Researcher: The target is the flagellar protein FliJ from Streptococcus: MIQDDIWKKRQRLEECEDNYRRSCKKIENQYEEANYKFQQLRNMIDEKHRIISHSLDQLGGDTTEWRYQSNQLASNFSQQIEMAYRNRQGQLKQEEMKLEQEYKRQYCILEDGLARAQEQQRRLEERGKK

The starting design is a 91-residue minibinder: SDERSKKIRAFIKLVASAFYELLDFFKDFASAPADDLSPSERETLRRLLRENIEQLLRFLRMLVRYARRFGGGDDDDDEELEDLFEEIRRL

Structure prediction before any mutation:
Amino acid sequence: MIQDDIWKKRQRLEECEDNYRRSCKKIENQYEEANYKFQQLRNMIDEKHRIISHSLDQLGGDTTEWRYQSNQLASNFSQQIEMAYRNRQGQLKQEEMKLEQEYKRQYCILEDGLARAQEQQRRLEERGKK
Amino acid sequence: SDERSKKIRAFIKLVASAFYELLDFFKDFASAPADDLSPSERETLRRLLRENIEQLLRFLRMLVRYARRFGGGDDDDDEELEDLFEEIRRL
């Protein structure tokens, strides 16, 4: 019965590590997805800015105010994308920190339980020799 | 002039379409982590989106008013632009 208890406690430690590794991989994938989408938006802004600038060049006449307003729209949107991306990175960092904290807490509890079970087995084996 | 009014209207459509695509993609980008967002963060993102839409629409309407000074546009072209502006407003 103590041998079954030790085996179960080892299994729970292994499960704890596996769950942590899976959760870390999930967060890593979310970082990669966020970065990919951010790069797509940046490229789209640059492309649309070039298209609009070229069209303004083709219009002729005094387009100074129109160019200014178009540039302000693109700049404001670019700043919002940067803010959204930084906010997403901060969220993922907070999740990562919380996940690590809970993992360390859970691992210590399980490890202590295993150590106590192993010590109890050792004491019983010593009594049996007497 | 009729030709210049037509060129300005083409430019209006270009700007409206370009920013519609950007705003629509941003809406999807912001919505993708929406289940992970706090109510405060979600409200902040929605407010920023609305402010950009309002800025865009103010600019587009100013351009329409300018184009009307040259004549040559017709009611069908202006209705098409207003339909596009309404699509932008609904983002």
């Amino acid at each position: 019965m103590i041998q079954d208890d030790i085996w179960k406690k080892r299994q729970r430690l292994e499960e704890c590590e596996d769950n942590y590794r899976r959760s870390c991989k999930k967060i890593e994938n979310q970082y990669e997805e966020a970065n990919y989408k951010f790069q797509q938006l940046r490229n789209m802004i640059d492309e649309k800015h070039r298209i609009i600038s070229h069209s303004l060049d083709q219009l002729g006449g005094d387009t100074t105010e129109w160019r200014y307003q178009s540039n302000q729209l693109a700049s404001n949107f670019s700043q919002q994308i940067e803010m959204a991306y930084r906010n997403r990175q901060g969220q993922l960092k907070q999740e990562e920190m919380k996940l690590e904290q809970e993992y360390k807490r859970q691992y210590c509890i399980l490890e202590d339980g295993l150590a106590r079970a192993q010590e109890q087995q050792r004491r019983l084996e010593e009594r049996g020799k007497k | 002039s009729d030709e210049r009014s037509k060129k300005i209207r083409a430019f209006i459509k270009l700007v409206a379409s370009a920013f519609y695509e950007l705003l629509d993609f941003f809406k999807d980008f912001a919505s993708a982590p929406a289940d992970d967002l706090s109510p405060s963060e979600r409200e902040t993102l929605r407010r920023l989106l609305r402010e950009n839409i309002e800025q865009l629409l103010r600019f587009l309407r100013m351009l329409v008013r300018y184009a009307r000074r040259f004549g040559g546009g017709d009611d069908d072209d202006d209705e098409e632009l207003e339909d596009l502006f309404e699509e932008i407003r609904r983002l």

Where do they meet?

Modeller: Two binder helices and their connecting loop lie along a helical face of the target. It includes hydrophobic L41, M44, I52, W66, L73 and F77, and charged K37, K48 and R88. All structures here are computed, and every binding outcome is a prediction from them, not a measurement. Mutations are in the binder, and each variant is compared with the template, the best design so far.

Researcher: How does L22→I, L45→F, N52→L compare with the starting template?

Modeller: It outperforms it in predicted affinity and becomes the template. I22 keeps the leucine's contacts. F45 rests on target A84 and N87, where leucine only grazed A84. L52 trades a hydrogen bond to target Q80 for packing against Q80 and F77. Extra hydrophobic burial may explain the gain, though no single mutation can be credited.

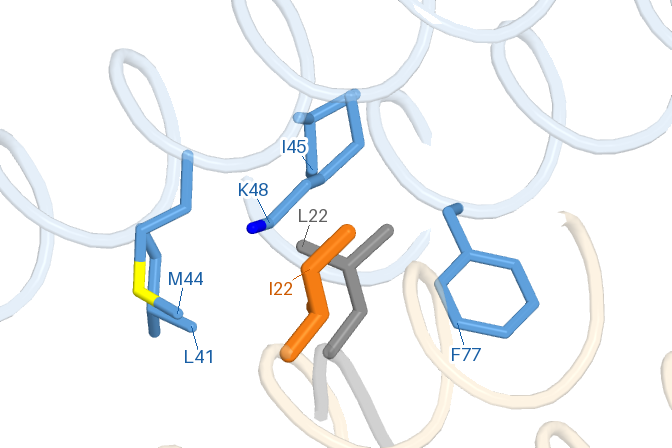
L22→I beside target M44, I45, K48 and F77, with the old side chain gray, the new orange and target residues blue. These views use one predicted model apiece and draw its polar contacts as dashes; the text counts only contacts that most of the models share.

Researcher: Would ordering F19→R, D35→M, F45→K give me a better binder?

Modeller: No, a worse one is predicted. R19 hydrogen-bonds to target H49 but leaves L73, and neither M35 nor K45 holds a steady contact. Replacing two packed rings with charges probably sacrifices burial.

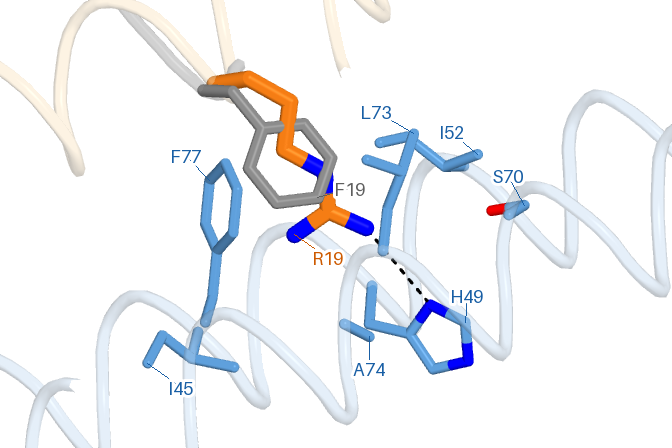
F19→R near target H49, I52, L73 and F77.

Researcher: Is A18→W, F45→L, L52→A predicted to bind more strongly?

Modeller: No, far more weakly. W18 reaches beyond target K48 to H49 and I52, but L45 loses target N87 and A52 loses Q80. Binder E21 also stops packing on target K48, so the indole may crowd its neighbours while the second helix loses coverage.

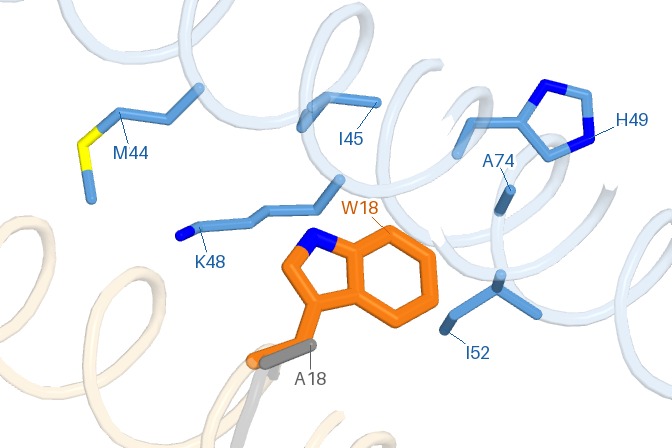
A18→W near target K48, H49 and I52.

Researcher: Does K7→R, I8→V, F25→Y retain, exceed or fall short of the template's binding?

Modeller: It retains it in the model, so the template stays. R7 only brushes target L59, which lysine lay against, but V8 still meets target W66 and Y25 keeps the phenylalanine's partners. These are conservative swaps.

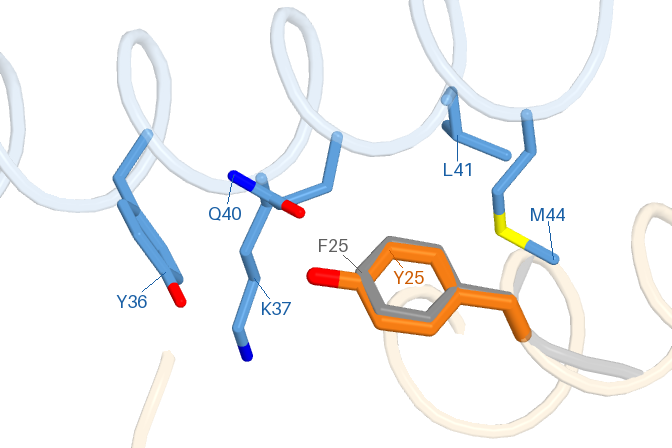
F25→Y beside target K37, Q40, L41 and M44.

Researcher: Is K7→A, A18→P, S38→A bad news for binding?

Modeller: Yes, the prediction is worse. A7 nearly leaves target L59, and A38 loses a faint touch on target Q91. P18 still meets target K48, but proline lacks the backbone NH a helix needs and may distort this one.

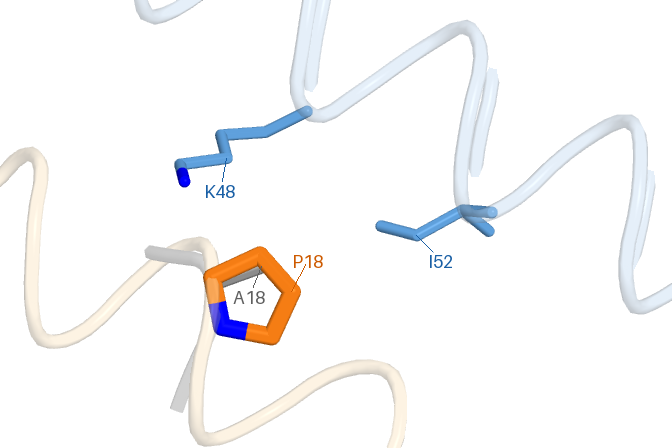
A18→P near target K48 and I52.

Researcher: Is A18→N, F26→I, L37→K a help, a hindrance or neither?

Modeller: A predicted help, and this becomes the template. N18 stays against target K48. I26 keeps target L41 but gives up I81 and A84, and binder K37 leaves target R88 to graze Q30. Binder S38 and S40 now hydrogen-bond to R88, and binder E41 packs on target K37. The mutated residues themselves lose contact overall, so the benefit may come from resettling around the loop.

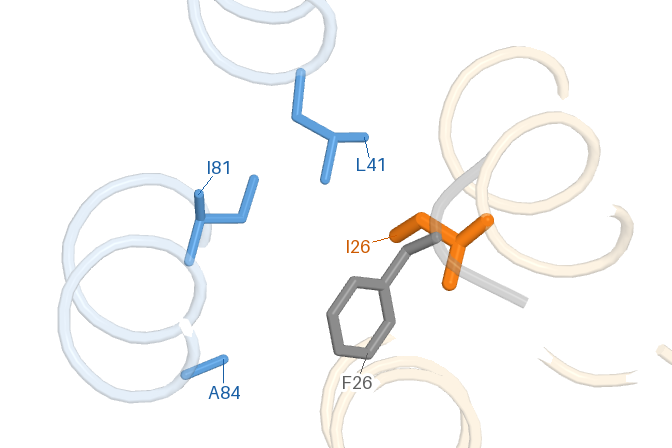
F26→I near target L41, I81 and A84.

Researcher: How does F11→L, P33→G, A34→I compare?

Modeller: It falls short in the prediction. Binder F11 spans target I52, L56 and W66, whereas leucine reaches only L56. Positions 33 and 34 have no steady contact before or after. The lost ring is a likely cause, though glycine could also loosen the loop.

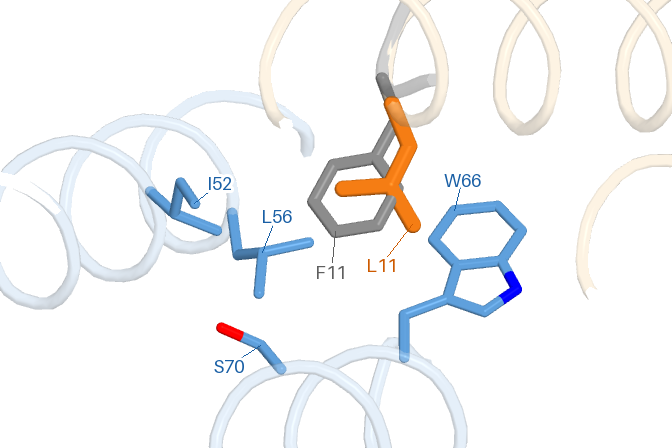
F11→L among target I52, L56 and W66.

Researcher: Would N18→D, F29→I, F45→M give me a better binder?

Modeller: No, it is expected to be worse. D18 and I29 keep their target partners, K48 and K37. In this template binder F45 lies on target K37 and F38, and methionine holds only F38. Flat rings may cover the lysine's hydrocarbon stem better.

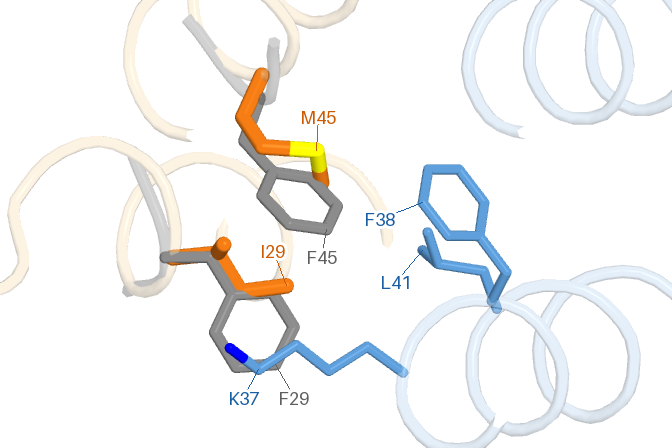
F45→M and F29→I near target K37, F38 and L41.

Researcher: Is F19→A, F29→Y, L56→V predicted to bind more strongly?

Modeller: No, it appears comparable, and the template stays. A19 gives up target I52, L73 and F77, while Y29 adds target F38 and V56 keeps L73 and F77. Binder F11 gains target S55 and L59, which may compensate. The ring at 19 seems dispensable here, as do the serine hydrogen bonds to target R88, which also disappear.

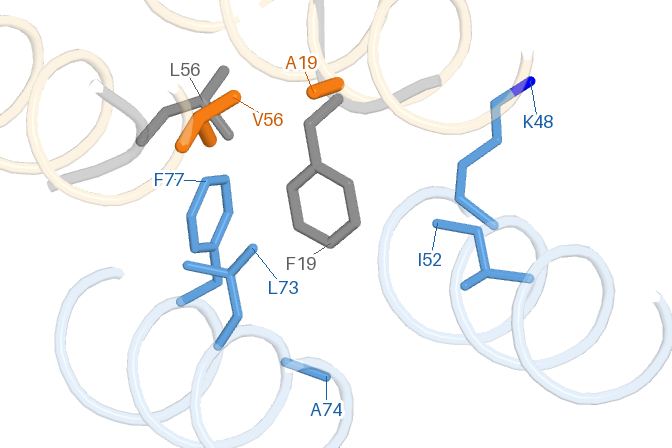
F19→A and L56→V near target I52, L73 and F77.

Researcher: Does F29→W, K37→N, L56→Y retain, exceed or fall short?

Modeller: Its modelled binding falls short. W29 adds target Q40 and L41, N37 loses a slight touch on target Q30, and Y56 keeps target F77 but loses L73. A ring at binder position 56 may fit poorly where leucine and valine both sit well.

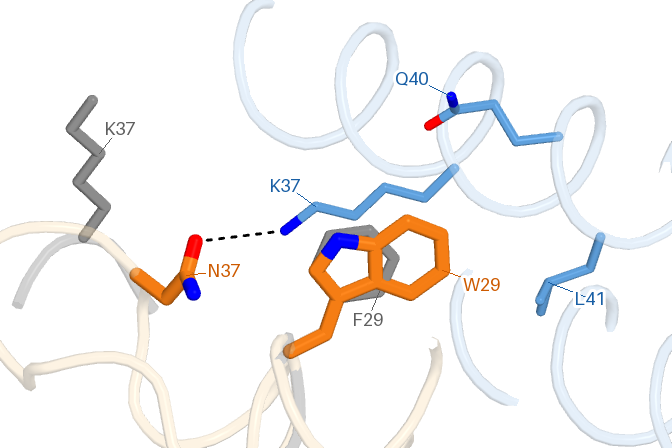
F29→W and K37→N near target K37, Q40 and L41.

Researcher: Is E21→K, F25→L, S38→R bad news?

Modeller: Neither good nor bad in the prediction, so nothing carries forward. K21 replaces a salt bridge to target K48 with like charges side by side, and L25 drops target Q40 but keeps L41 and M44. R38 exchanges its hydrogen bond to target R88 for a salt bridge to E33, perhaps offsetting those losses.

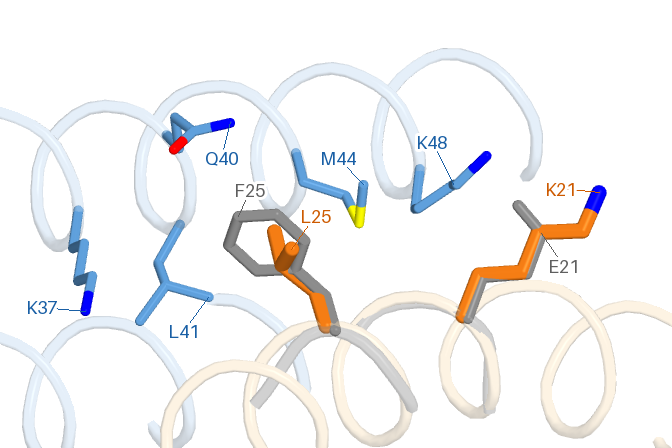
F25→L and E21→K near target L41, M44 and K48.

Researcher: What is your verdict on N18→D, F19→L, S40→G?

Modeller: Neither help nor hindrance, as computed, and the template stands. D18 adds a salt bridge to target K48, L19 covers the ring's hydrophobic partners, and G40 swaps a hydrogen bond to target R88 for a backbone one to Q91. Binder I22 and L56 lose target F77, so gains and losses may cancel.

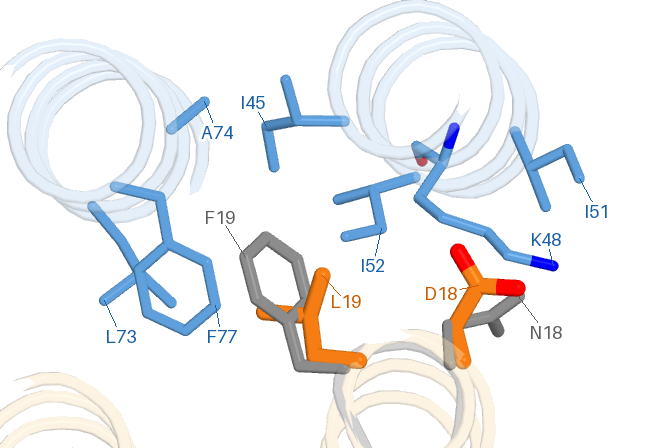
F19→L and N18→D near target K48, I52, L73 and F77.

Researcher: How does N18→W, F25→M, S38→R compare?

Modeller: It falls far short in predicted affinity. W18 spreads onto target I51 and I52, M25 keeps the ring's partners, and R38 moves from target R88 to G90 and Q94. The binder shifts, and its F11 leaves target W66. Tryptophan at 18 again accompanies a large drop, suggesting too much bulk.

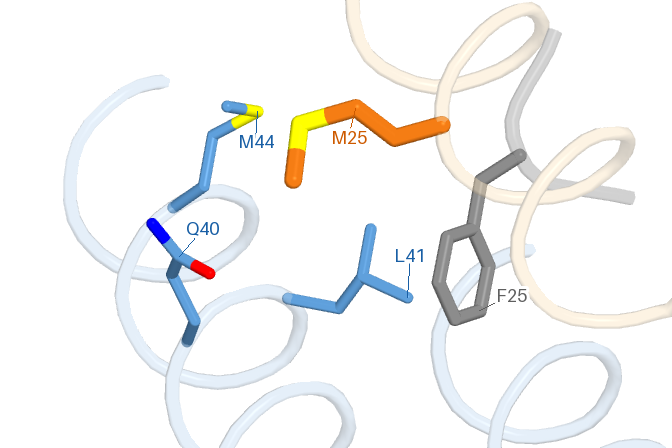
F25→M beside target Q40, L41 and M44, with the old binder laid onto the new pose.

Researcher: Would F19→N, E21→K, E41→Y give me a better binder?

Modeller: No, a far worse one in the model. N19 abandons the hydrophobic patch for a hydrogen bond to target K48. K21 loses the salt bridge to K48, and Y41 loses the one to target K37. Since K21 was tolerated earlier, the other mutations or the combined losses probably matter more.

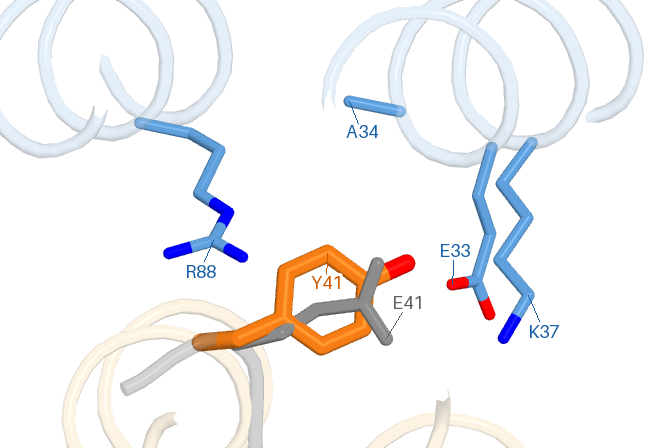
E41→Y near target K37 and R88.

Researcher: Is N18→Y, F19→P, F29→E predicted to bind more strongly?

Modeller: No, more weakly. Y18 adds target M44, I52 and F77, and E29 turns packing on target K37 into a salt bridge. But P19 holds no steady contact, and binder I22 and L23 lose F77. Alanine at 19 was tolerated without contacts, so helix distortion or crowding at 18 is a likelier explanation.

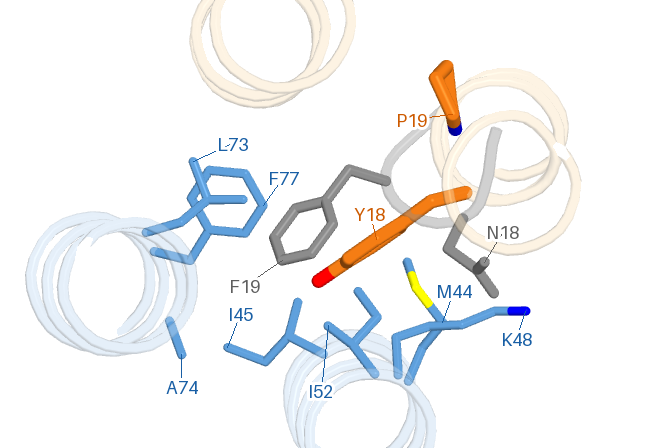
N18→Y and F19→P near target M44, K48, I52 and F77.

Researcher: Does T44→D, L52→I, L56→F retain, exceed or fall short?

Modeller: It falls far short in the prediction. D44 loses threonine's hydrogen bond to target Q91, I52 loses target Q80, and F56 loses target F77. Both binder leucines normally touch F77, and changing their shapes may spoil that fit.

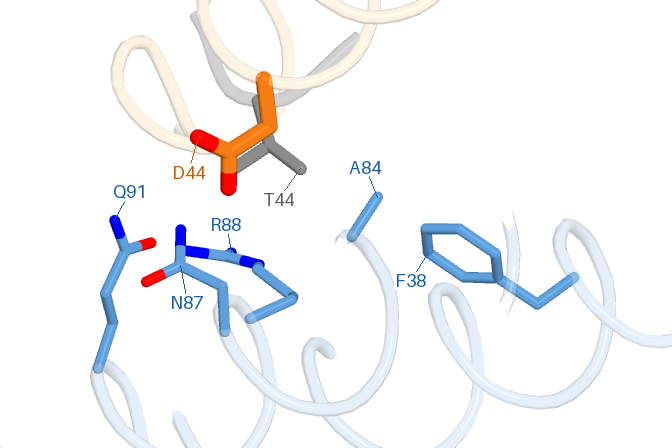
T44→D near target N87, R88 and Q91.

Researcher: Is F29→W, F59→L, Y66→E bad news?

Modeller: Yes, weaker binding is predicted. W29 adds target F38 and L41, but L59 loses target S70, and E66 replaces packing on target W66 with a hydrogen bond. Two rings probably shield this end better than their replacements.

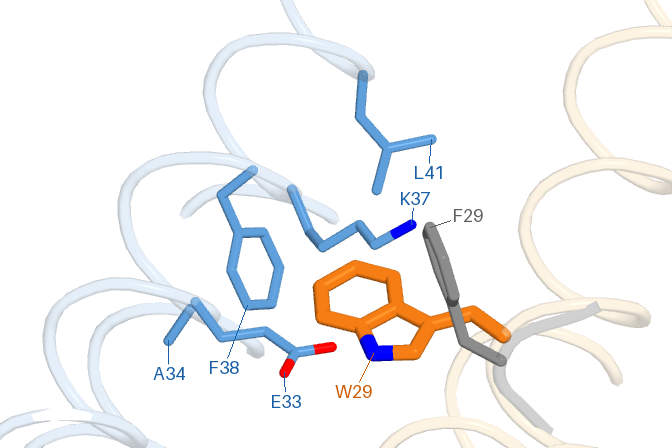
F29→W near target K37, F38 and L41.

Researcher: Is E21→P, K37→F, F59→L a help, a hindrance or neither?

Modeller: A predicted hindrance. P21 loses the salt bridge to target K48 and puts proline inside a helix. F37 merely grazes target K37 instead of Q30, and L59 again loses target S70. Either helix strain or thinner packing could be responsible.

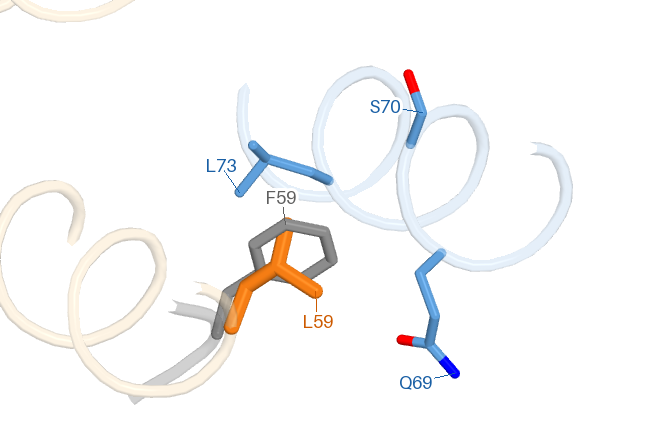
F59→L beside target Q69, S70 and L73.

Researcher: How does F29→Y, S38→A, L48→Q compare?

Modeller: Its predicted affinity falls short. Y29 stays on target K37, A38 cannot hydrogen-bond to target R88, and Q48 keeps target Q80 but loses I81 and A84. The binder shifts, and its E41 loses the salt bridge to target K37. Both Y29 and loss of the R88 bond were tolerated before, which points tentatively to the polar residue at 48.

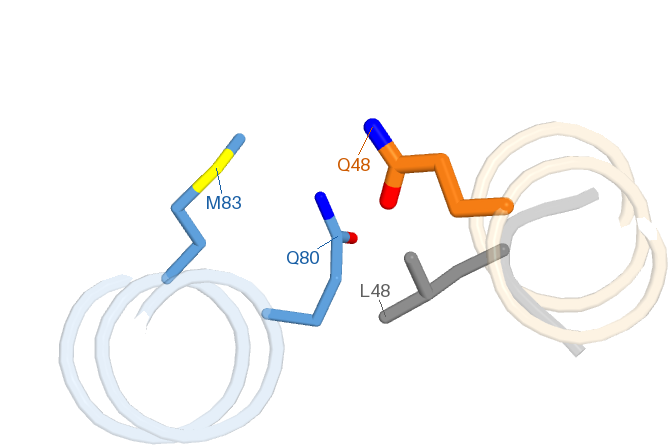
L48→Q near target Q80 and M83, with the old binder laid onto the new pose.

Researcher: Which design is best overall?

Modeller: The one carrying L22→I, L45→F and N52→L, then A18→N, F26→I and L37→K. It is predicted to bind better than the start, with a confidently modelled interface: SDERSKKIRAFIKLVASNFYEILDFIKDFASAPADDKSPSERETFRRLLRELIEQLLRFLRMLVRYARRFGGGDDDDDEELEDLFEEIRRL

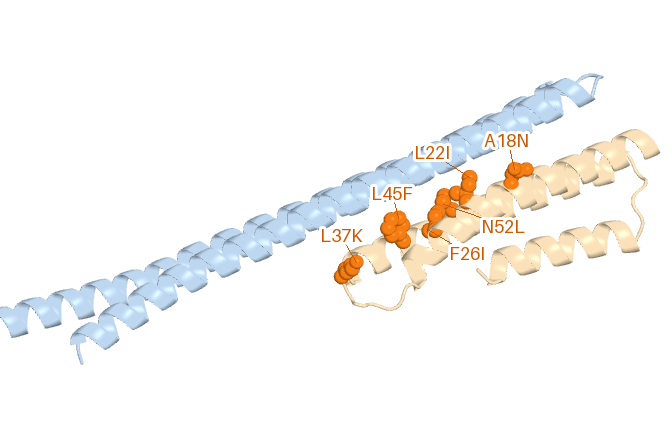
The final complex, with the target pale blue, the binder pale orange and side chains that differ from the start as orange spheres.

Researcher: What does this target want from a binder?

Modeller: The predictions favor hydrophobic coverage along both binder helices, though mutations always come in groups, so each preference is an inference. They favor aromatic rings at binder 11, 59 and 66 around target W66 and L73, and at 29 and 45 against target K37. Aliphatic side chains suit the middle: I22, L52 and leucine or valine at 56 around target F77, and L48 on target I81 and A84. Binder E41 and T44 supply polar contacts to target K37 and Q91.

Binder position 18 does best with a modest side chain, 19 tolerates leucine or alanine, and 25 tolerates tyrosine or leucine. The predictions disfavor rings at 18 or 56, tryptophan at 29, polar residues at 19 or 48, and proline within the first helix.